# Mutations in a minibinder against a Caudoviricetes coil containing protein

The binder covers a mixed surface on its target, a coil containing protein from an unclassified Caudoviricetes virus. Helices and strands supply nonpolar side chains, with several arginines alongside. The 81-residue minibinder meets this surface with its second and third helices.

Target sequence: MLIYDKHRYNCAHHAIRRINELVGCDIHWSDGDEWQVEFVRTLRETFTPSKTPVDNCLVVMTDQLGAFHLGVYRNYMVEHNYVDNVILSDLGTIKEEFKRVRYYEYKNKAV

Starting binder sequence: GEEAERALEEMRRDFRERLADDDIPWGDFETQLRFLGEFIDRYDDFLERFPGASPEIRERLDELEKEVVRRMQEQVKKQSQ

Co-folded model of the target and the binder:
């Protein structure tokens, strides 16, 4: 289990790594502060908003202070690198801890 | 229509003013997360508020997002020296 690191491995890096594994894509973000900028671009270009959670979707959460946090939804749980560890939280717990929760589904590029 | 145009211009002004503020501690990681989180929420709220927004308005919203992302990165780099 990888340890949370704000600049090298954080909630966003964990989430995108899991999406890559689960859907077979190869999204790569830079280390350091630039990953945040690349995340916004990826969200709009590679993902589609969904009103409900579906397996393997990206979960974008806003904490009570307004900062965003990322996880992946699968089997009724959100997998996220939170504080010091990757944990699994149910949606009820997530919705109690975070003031806003959004879902984004990976765009399939099959033609 | 006109209401969506006013809302978009207000959003653009709000974020441009913050991006021009060199006194914001852009090098602080929590500050960056709050700024991006706020923009993502405003973007999504705009589309929920105006689901019939024209393609032109949606394109301008996306252009604003690209601007916000680029300019925040510039501020972060400027304060990282």
């Amino acid at each position: 289990m990888l340890i949370y690191d704000k600049h090298r491995y954080n909630c966003a890096h964990h989430a995108i790594r899991r999406i890559n594994e689960l859907v077979g894509c190869d999204i790569h973000w830079s280390d350091g502060d630039e990953w945040q900028v690349e995340f916004v671009r990826t969200l709009r270009e590679t993902f589609t908003p969904s009103k409900t959670p579906v397996d393997n979707c990206l979960v974008v959460m806003t904490d009570q202070l307004g900062a965003f946090h990322l996880g992946v939804y699968r089997n009724y749980m959100v997998e996220h690198n939170y504080v010091d560890n990757v944990i699994l939280s149910d949606l009820g717990t997530i919705k109690e801890e975070f003031k806003r929760v959004r879902y984004y589904e990976y765009k399939n590029k099959a033609v | 229509g006109e209401e969506a145009e006013r809302a978009l211009e207000e959003m653009r002004r709000d974020f441009r003013e913050r991006l021009a503020d060199d006194d914001i501690p852009w090098g602080d990681f929590e500050t960056q997360l709050r700024f991006l989180g706020e923009f993502i929420d405003r973007y999504d709220d705009f589309l929920e508020r105006f689901p019939g927004a024209s393609p032109e308005i949606r394109e301008r919203l996306d252009e604003l997002e690209k601007e916000v992302v680029r300019r925040m990165q510039e501020q972060v780099k400027k304060q990282s020296q």

All structures and effects on binding described here are computed by a model, not measured in a laboratory. Each mutant is built on, and compared with, the running best, which is initially the starting binder. Residues belong to the binder unless identified as the target's.

## D41N

Asp41, in helix 2, hydrogen-bonds to target Thr62 and forms a salt bridge with target Arg100. D41N is predicted to render the binder far more potent at binding the target, and becomes the running best.

Asn41 gives up the salt bridge but keeps the hydrogen bond and still rests against the arginine. Leu33 gains a backbone hydrogen bond with target Phe68. A neutral amide may cost less to shield from water than a carboxylate.

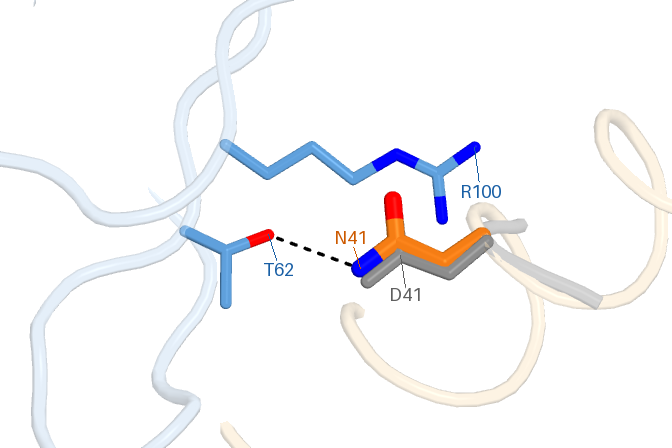
D41N beside target Thr62 and Arg100, with the old side chain gray, the new one orange and target residues blue. These views use one predicted model apiece and draw its polar contacts as dashes; a bond that most other predictions lack is treated as absent in the text.

## L33I and D45E

In helix 2, Leu33 lies against target Trp35, Ala67 and Phe68, while Asp45 pairs with target Arg100 and Arg102. For this mutant, the predicted strength of binding shrinks sharply, and neither mutation is kept.

The model cannot place the binder reliably. Isoleucine branches close to the backbone and glutamate moves the charge outward, so either could disturb the fit.

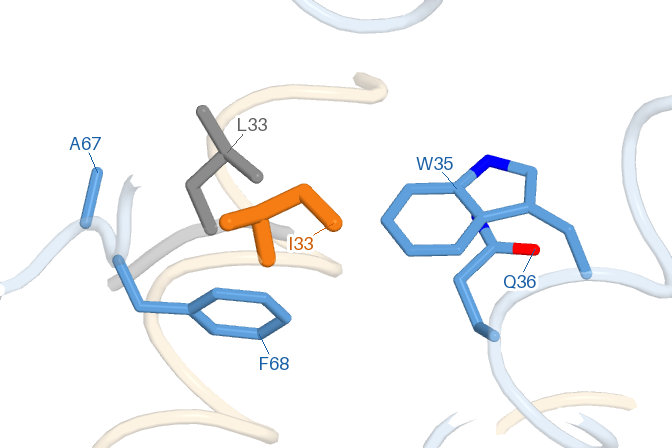
L33I with target Trp35, Gln36, Ala67 and Phe68.

## F29P

Phe29, in helix 2, contacts target Lys6 and Trp35 in the starting design. With F29P, the binder is expected to rank far below the running best, which stands.

No dependable arrangement of the complex emerges. Proline removes the aromatic ring and constrains the backbone, which may be disruptive in this sequence context.

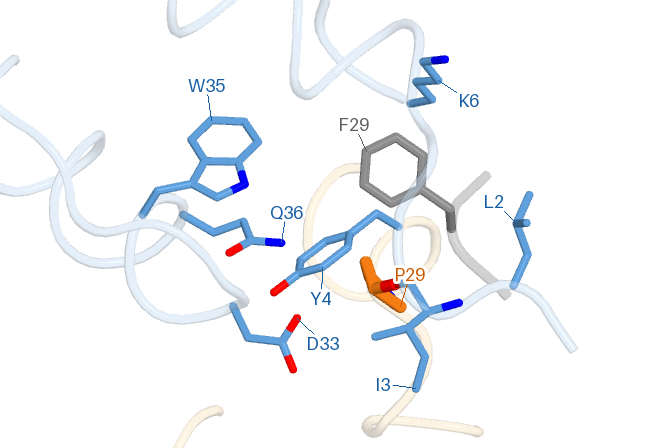
F29P among target residues including Lys6, Trp35 and Gln36.

## F29P and F39L

This mutant combines the same replacement of Phe29 with a mutation at Phe39, a helix 2 residue without lasting target contact. The pair is predicted to make the binder more potent than the running best, and both are carried forward.

Pro29 only grazes target Lys6, and Leu39 has no consistent partner on the target. Ile40 regains a contact with target Phe39, and Lys66 reaches target Arg41. F39L alone separates this mutant from the previous one, so it may help the binder's fold accommodate proline, although the contacts do not explain the reversal.

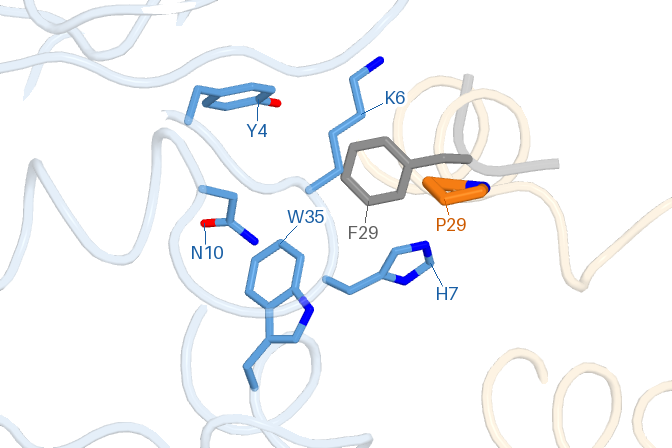
F29P near target Tyr4, Lys6, His7, Asn10 and Trp35.

## R34G and E65Q

Arg34, in helix 2, lies along target Leu65, Gly66 and Ala67. Glu65, in helix 3, touches target Val40 and forms a salt bridge with target Arg44. Computed binding strength falls steeply for this mutant, which is set aside.

Gly34 retains little contact, Gln65 offers the arginine only a hydrogen bond, and the backbone bond from Leu33 to target Phe68 disappears. Lost packing, lost charge and glycine's poor helix propensity could all contribute.

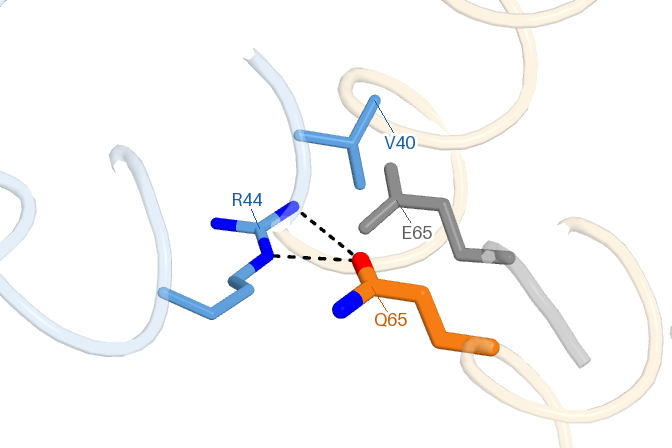
E65Q with target Val40 and Arg44.

## R58Q and E65M

Both positions are in helix 3, where Arg58 has no regular target contact and Glu65 pairs with target Arg44. The mutant's predicted rank is far below the running best, so it is discarded.

Gln58 likewise has no steady partner, and Met65 merely brushes target Val40. Target Arg44 also loses its salt bridge with Asp44 and its contact with Tyr43, suggesting that the network around it has loosened.

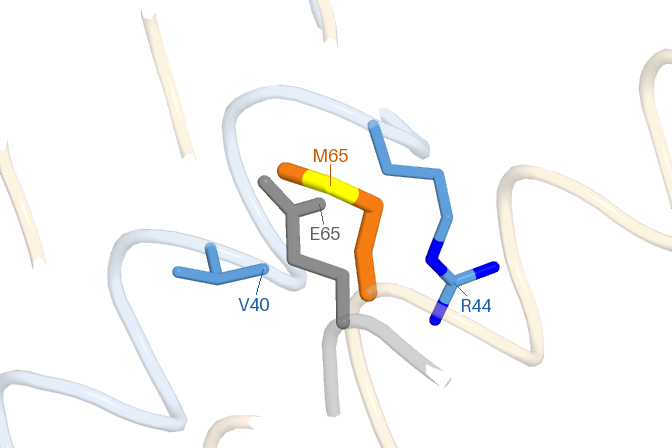
E65M beside target Val40 and Arg44.

## N41D

N41D restores the starting residue where Asn41 contacts target Thr62 and Arg100. It is expected to render the binder less potent, and asparagine stays.

Asp41 keeps the hydrogen bond and recovers the salt bridge, while Lys66 leaves target Arg41. The neutral amide is thus preferred in two backgrounds, perhaps because Asp45 already supplies charge to target Arg100.

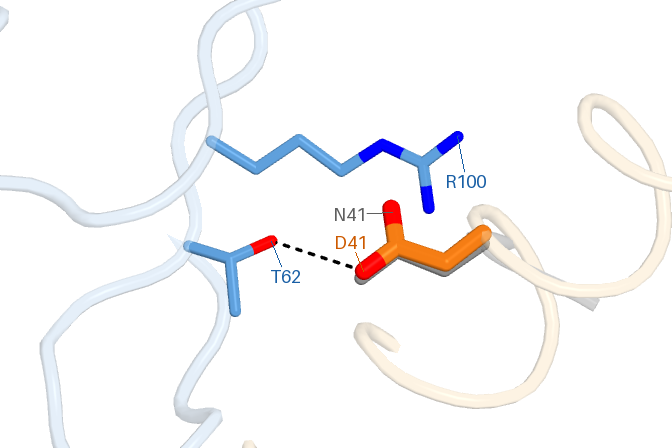
N41D with target Thr62 and Arg100.

## Y43M and D44K

In helix 2, Tyr43 rests against target Arg44, while Asp44 forms a salt bridge with that arginine and hydrogen-bonds to target Tyr104. Modelled binding strength drops greatly, and the running best is unchanged.

The binder has no well-defined position. Lysine plausibly meets repulsion from the target's arginines, though the missing tyrosine ring may also matter.

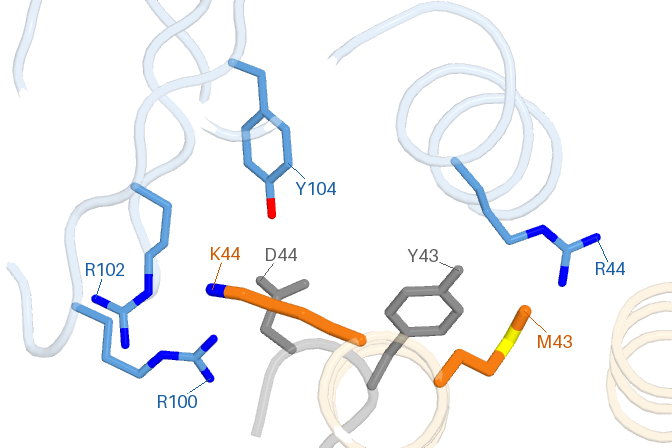
D44K and Y43M with target Arg44, Arg100, Arg102 and Tyr104.

## R34Q and E48Q

Arg34 covers target Leu65, Gly66 and Ala67, and Glu48, further along helix 2, pairs with target Arg102. With both turned to glutamine, the binder is predicted to rank below the running best and is not retained.

Gln34 preserves those contacts, but Gln48 loses the salt bridge, and the backbone bond between Leu33 and target Phe68 breaks. Weaker charge pairing is one possible cause, though neither mutation is isolated.

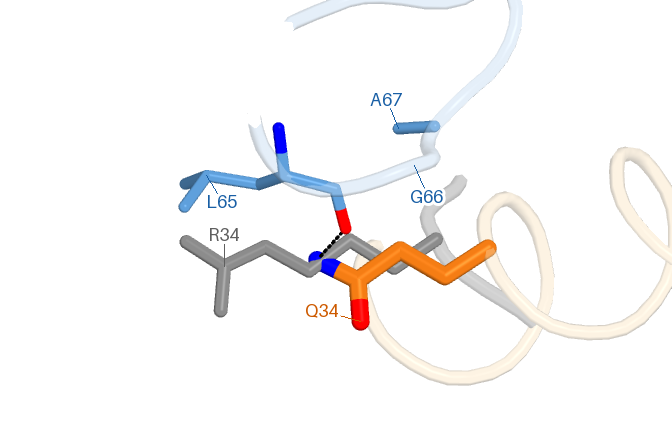
R34Q against target Leu65, Gly66 and Ala67.

## E65M

Here Glu65, which contacts target Val40 and Arg44, is replaced on its own. E65M is predicted to leave the binder far less potent, and glutamate is kept.

No reliable complex is obtained. This mutation suffices for a large loss without R58Q, suggesting that a nonpolar chain cannot substitute for the acid facing target Arg44.

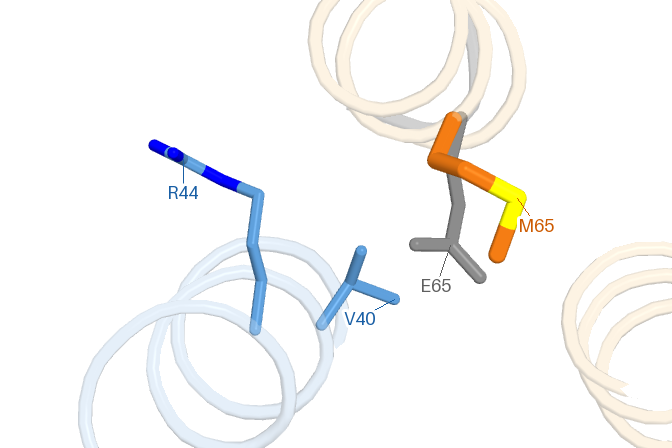
E65M alone, with target Val40 and Arg44.

## Q73E

Gln73, in helix 3, touches target Glu34 and hydrogen-bonds to target Gln36 and the backbone of target Asp33. For the Q73E mutant, predicted binding strength persists at about the same level, and the running best stays.

Glu73 loses these bonds and settles against target Val37, while Ile40 gains contact with target Val40. A side chain of similar size can apparently find an alternative fit.

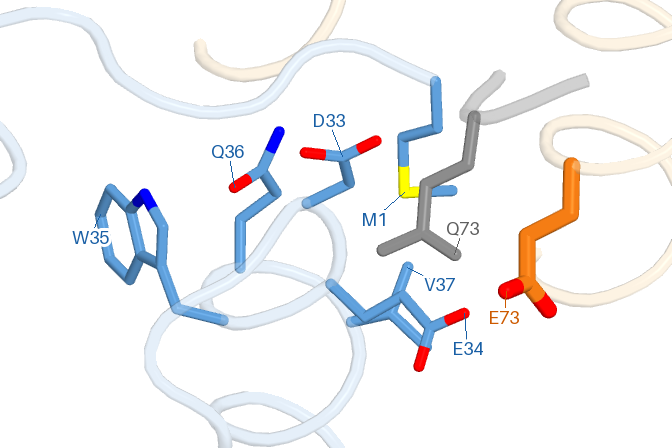
Q73E among target residues including Asp33, Glu34, Gln36 and Val37.

## N41Y and D45E

Asn41 contacts target Thr62 and Arg100, and Asp45 bridges target Arg100 and Arg102. With these mutations, the binder is expected to rank far below the running best, and both are dropped.

Tyr41 still touches the arginine but loses the threonine hydrogen bond. Glu45 holds neither salt bridge despite its unchanged charge. Both side chains may be too long for this site.

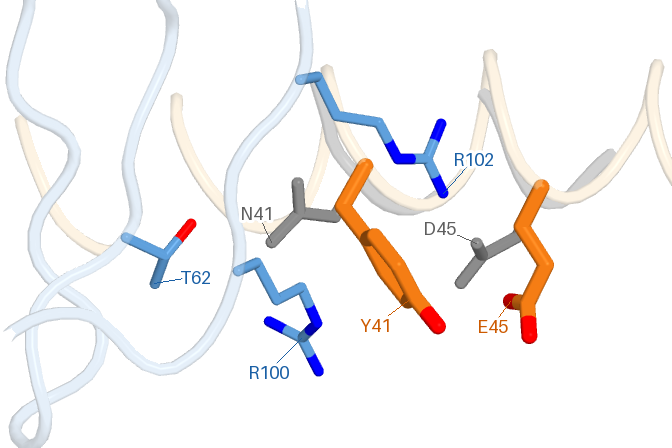
N41Y and D45E with target Thr62, Arg100 and Arg102.

## D45A and R70L

Asp45 pairs with target Arg100 and Arg102, whereas Arg70, in helix 3, only skims target Val37. The mutations are predicted to render the binder much less potent, so neither is adopted.

Leu70 makes fuller contact with the valine, but Ala45 has no stable target contact. The added packing probably cannot repay the lost salt bridges, although R70L could carry its own cost.

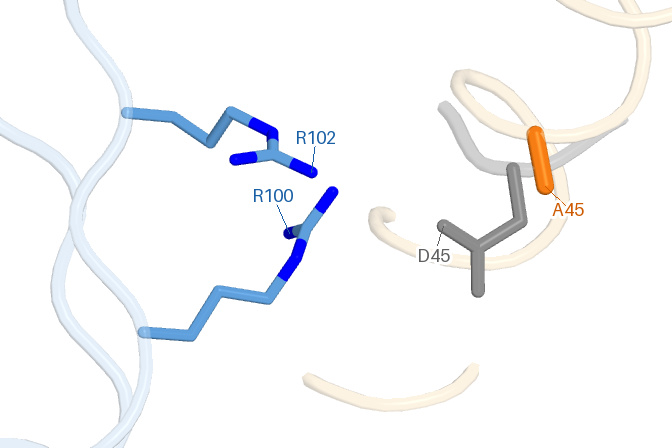
D45A near target Arg100 and Arg102.

## L33A and V69L

Leu33 shares a backbone hydrogen bond with target Phe68, and Val69, in helix 3, touches target Gln36, Val37 and Val40. Predicted binding strength grows greatly, and this mutant becomes the running best.

Ala33 keeps that bond and nestles against target Arg8, Ala67 and Phe68. The backbones of Ala33 and Pro29 both hydrogen-bond to target Gln36, while Leu69 covers the two target valines. A smaller residue may let helix 2 sit closer as a larger one fills space beside helix 3, but their contributions cannot be separated.

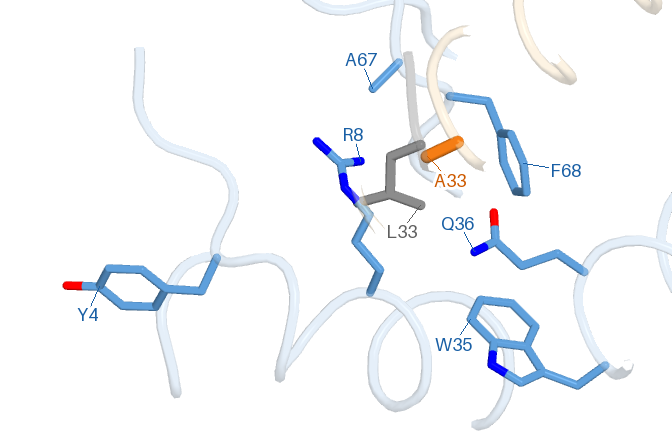
L33A with target Tyr4, Arg8, Trp35, Gln36, Ala67 and Phe68.

## Y43D and D44V

Tyr43 and Asp44 both engage target Arg44, and Asp44 also bonds to target Tyr104. The mutant's computed rank is far below the running best, which is retained.

The model finds no convincing placement. Valine can form neither of the aspartate's polar interactions, and an acid one position earlier apparently does not compensate.

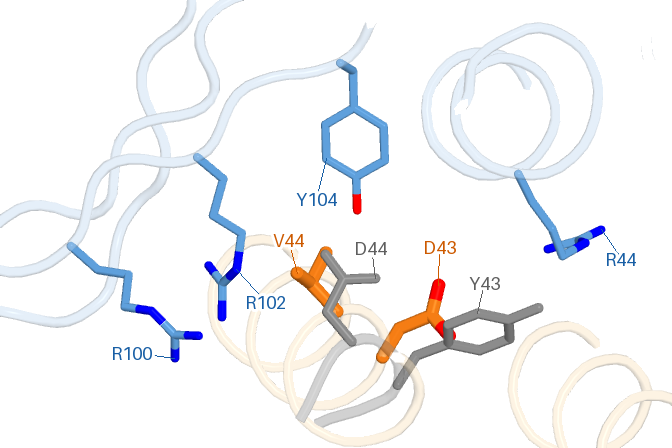
D44V and Y43D with target Arg44, Arg100, Arg102 and Tyr104.

## L36D and Q73R

Leu36, in helix 2, sits among target Gln36, Val37, Val40 and Phe68. Gln73 now touches target Val37 and hydrogen-bonds to target Glu34 and Arg41. This pair is expected to make the binder far less potent and is rejected.

Asp36 makes only a hydrogen bond to target Gln36, and Arg73 turns to a salt bridge with target Asp33. Charge in a largely nonpolar site is probably costly, and the longer arginine may add to the loss.

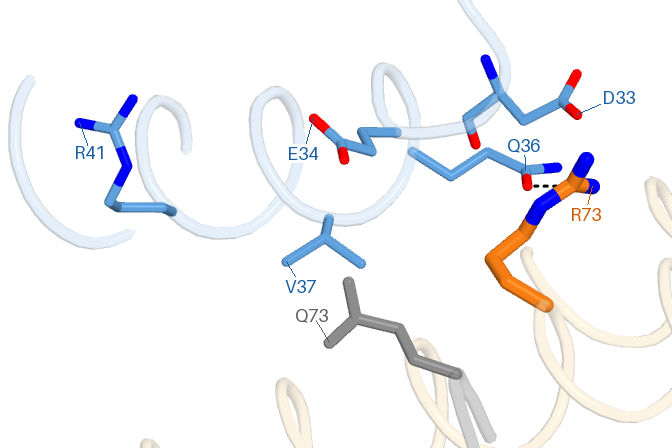
Q73R with target Asp33, Glu34, Gln36, Val37 and Arg41.

## Y43D

Tyr43, which lies against target Arg44, is now mutated alone. Modelled binding strength shrinks, and tyrosine stays.

Asp43 forms a salt bridge with the arginine, but Ala33 and Ile40 lose interactions with target Phe68, and Asp45 releases target Arg102. The ring may seat the helix better than another acid does. The loss is milder than with D44V included, which points to a role for Asp44.

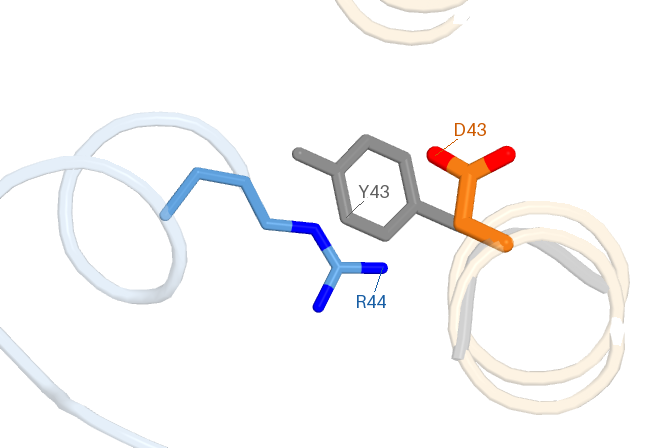
Y43D beside target Arg44.

## N41W and Q73Y

Asn41 hydrogen-bonds to target Thr62 and Arg100, and Gln73 to target Glu34 and Arg41. With both made aromatic, the binder is predicted to rank far below the running best, which stands.

Trp41 lies against target Arg100 and Arg102 but loses the threonine bond. Tyr73 keeps only its interaction with target Glu34. Leu36 and Ile40 each lose a nonpolar contact, so either ring may be displacing the binder.

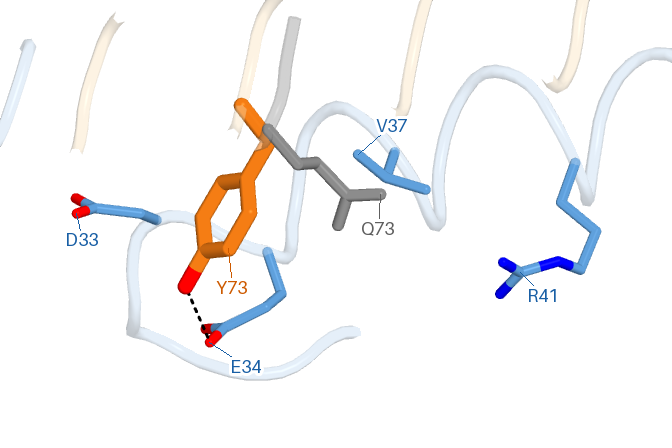
Q73Y with target Asp33, Glu34, Val37 and Arg41.

## Q73F

Gln73, between target Glu34, Val37 and Arg41, is replaced on its own. Q73F is predicted to render the binder far less potent and is not kept.

Phe73 touches only target Glu34, Pro29 loses its bond to target Gln36, and Leu36 leaves target Val40. Since glutamate is tolerated in an earlier background without glutamine's hydrogen bonds, bulk may matter more here than those bonds.

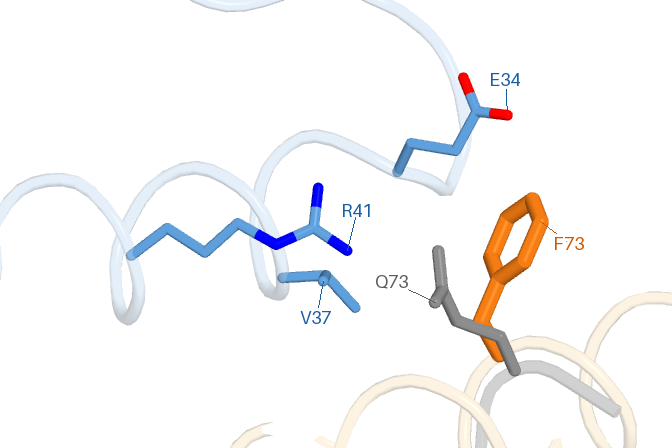
Q73F with target Glu34, Val37 and Arg41.

## The final design

The overall best carries F29P, L33A, F39L, D41N and V69L. It is predicted to bind far better than the starting binder, with a confidently modelled interface.

Final binder sequence: GEEAERALEEMRRDFRERLADDDIPWGDPETQARFLGELINRYDDFLERFPGASPEIRERLDELEKEVLRRMQEQVKKQSQ

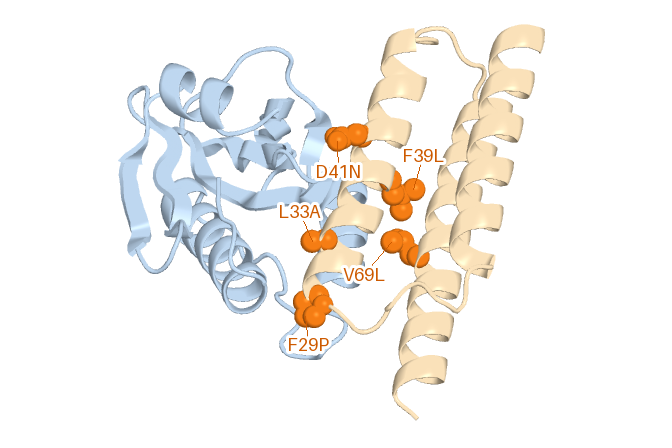
The final complex, with the target pale blue, the binder pale orange and side chains that differ from the start as orange spheres.

## What the target wants from a binder

The predictions favor nonpolar side chains, Leu36, Ile40 and Leu69, over the patch formed by target Val37, Val40, Leu43 and Phe68. Alanine at 33, introduced together with Leu69, fits against target Ala67 and Phe68, and Arg34 covers the adjacent target Leu65. Proline at 29 is favored only alongside Leu39.

Around this patch, the predictions favor acids facing the target's arginines: Asp44 and Glu65 for target Arg44, Asp45 for target Arg100 and Arg102, and Glu48 for the latter. Of these, Glu65 has the most direct support. Extra charge does not always help, since asparagine at 41 and tyrosine at 43 both outrank aspartate despite its salt bridges. Position 73 suits a medium-sized polar side chain.

Methionine at 65, aspartate at 41 or 43, and phenylalanine at 73 are each disfavored on their own. Combined mutations also argue, less directly, against charge at 36, glycine at 34, large rings at 41, removing the acid at 44, and lengthening or removing the acid at 45.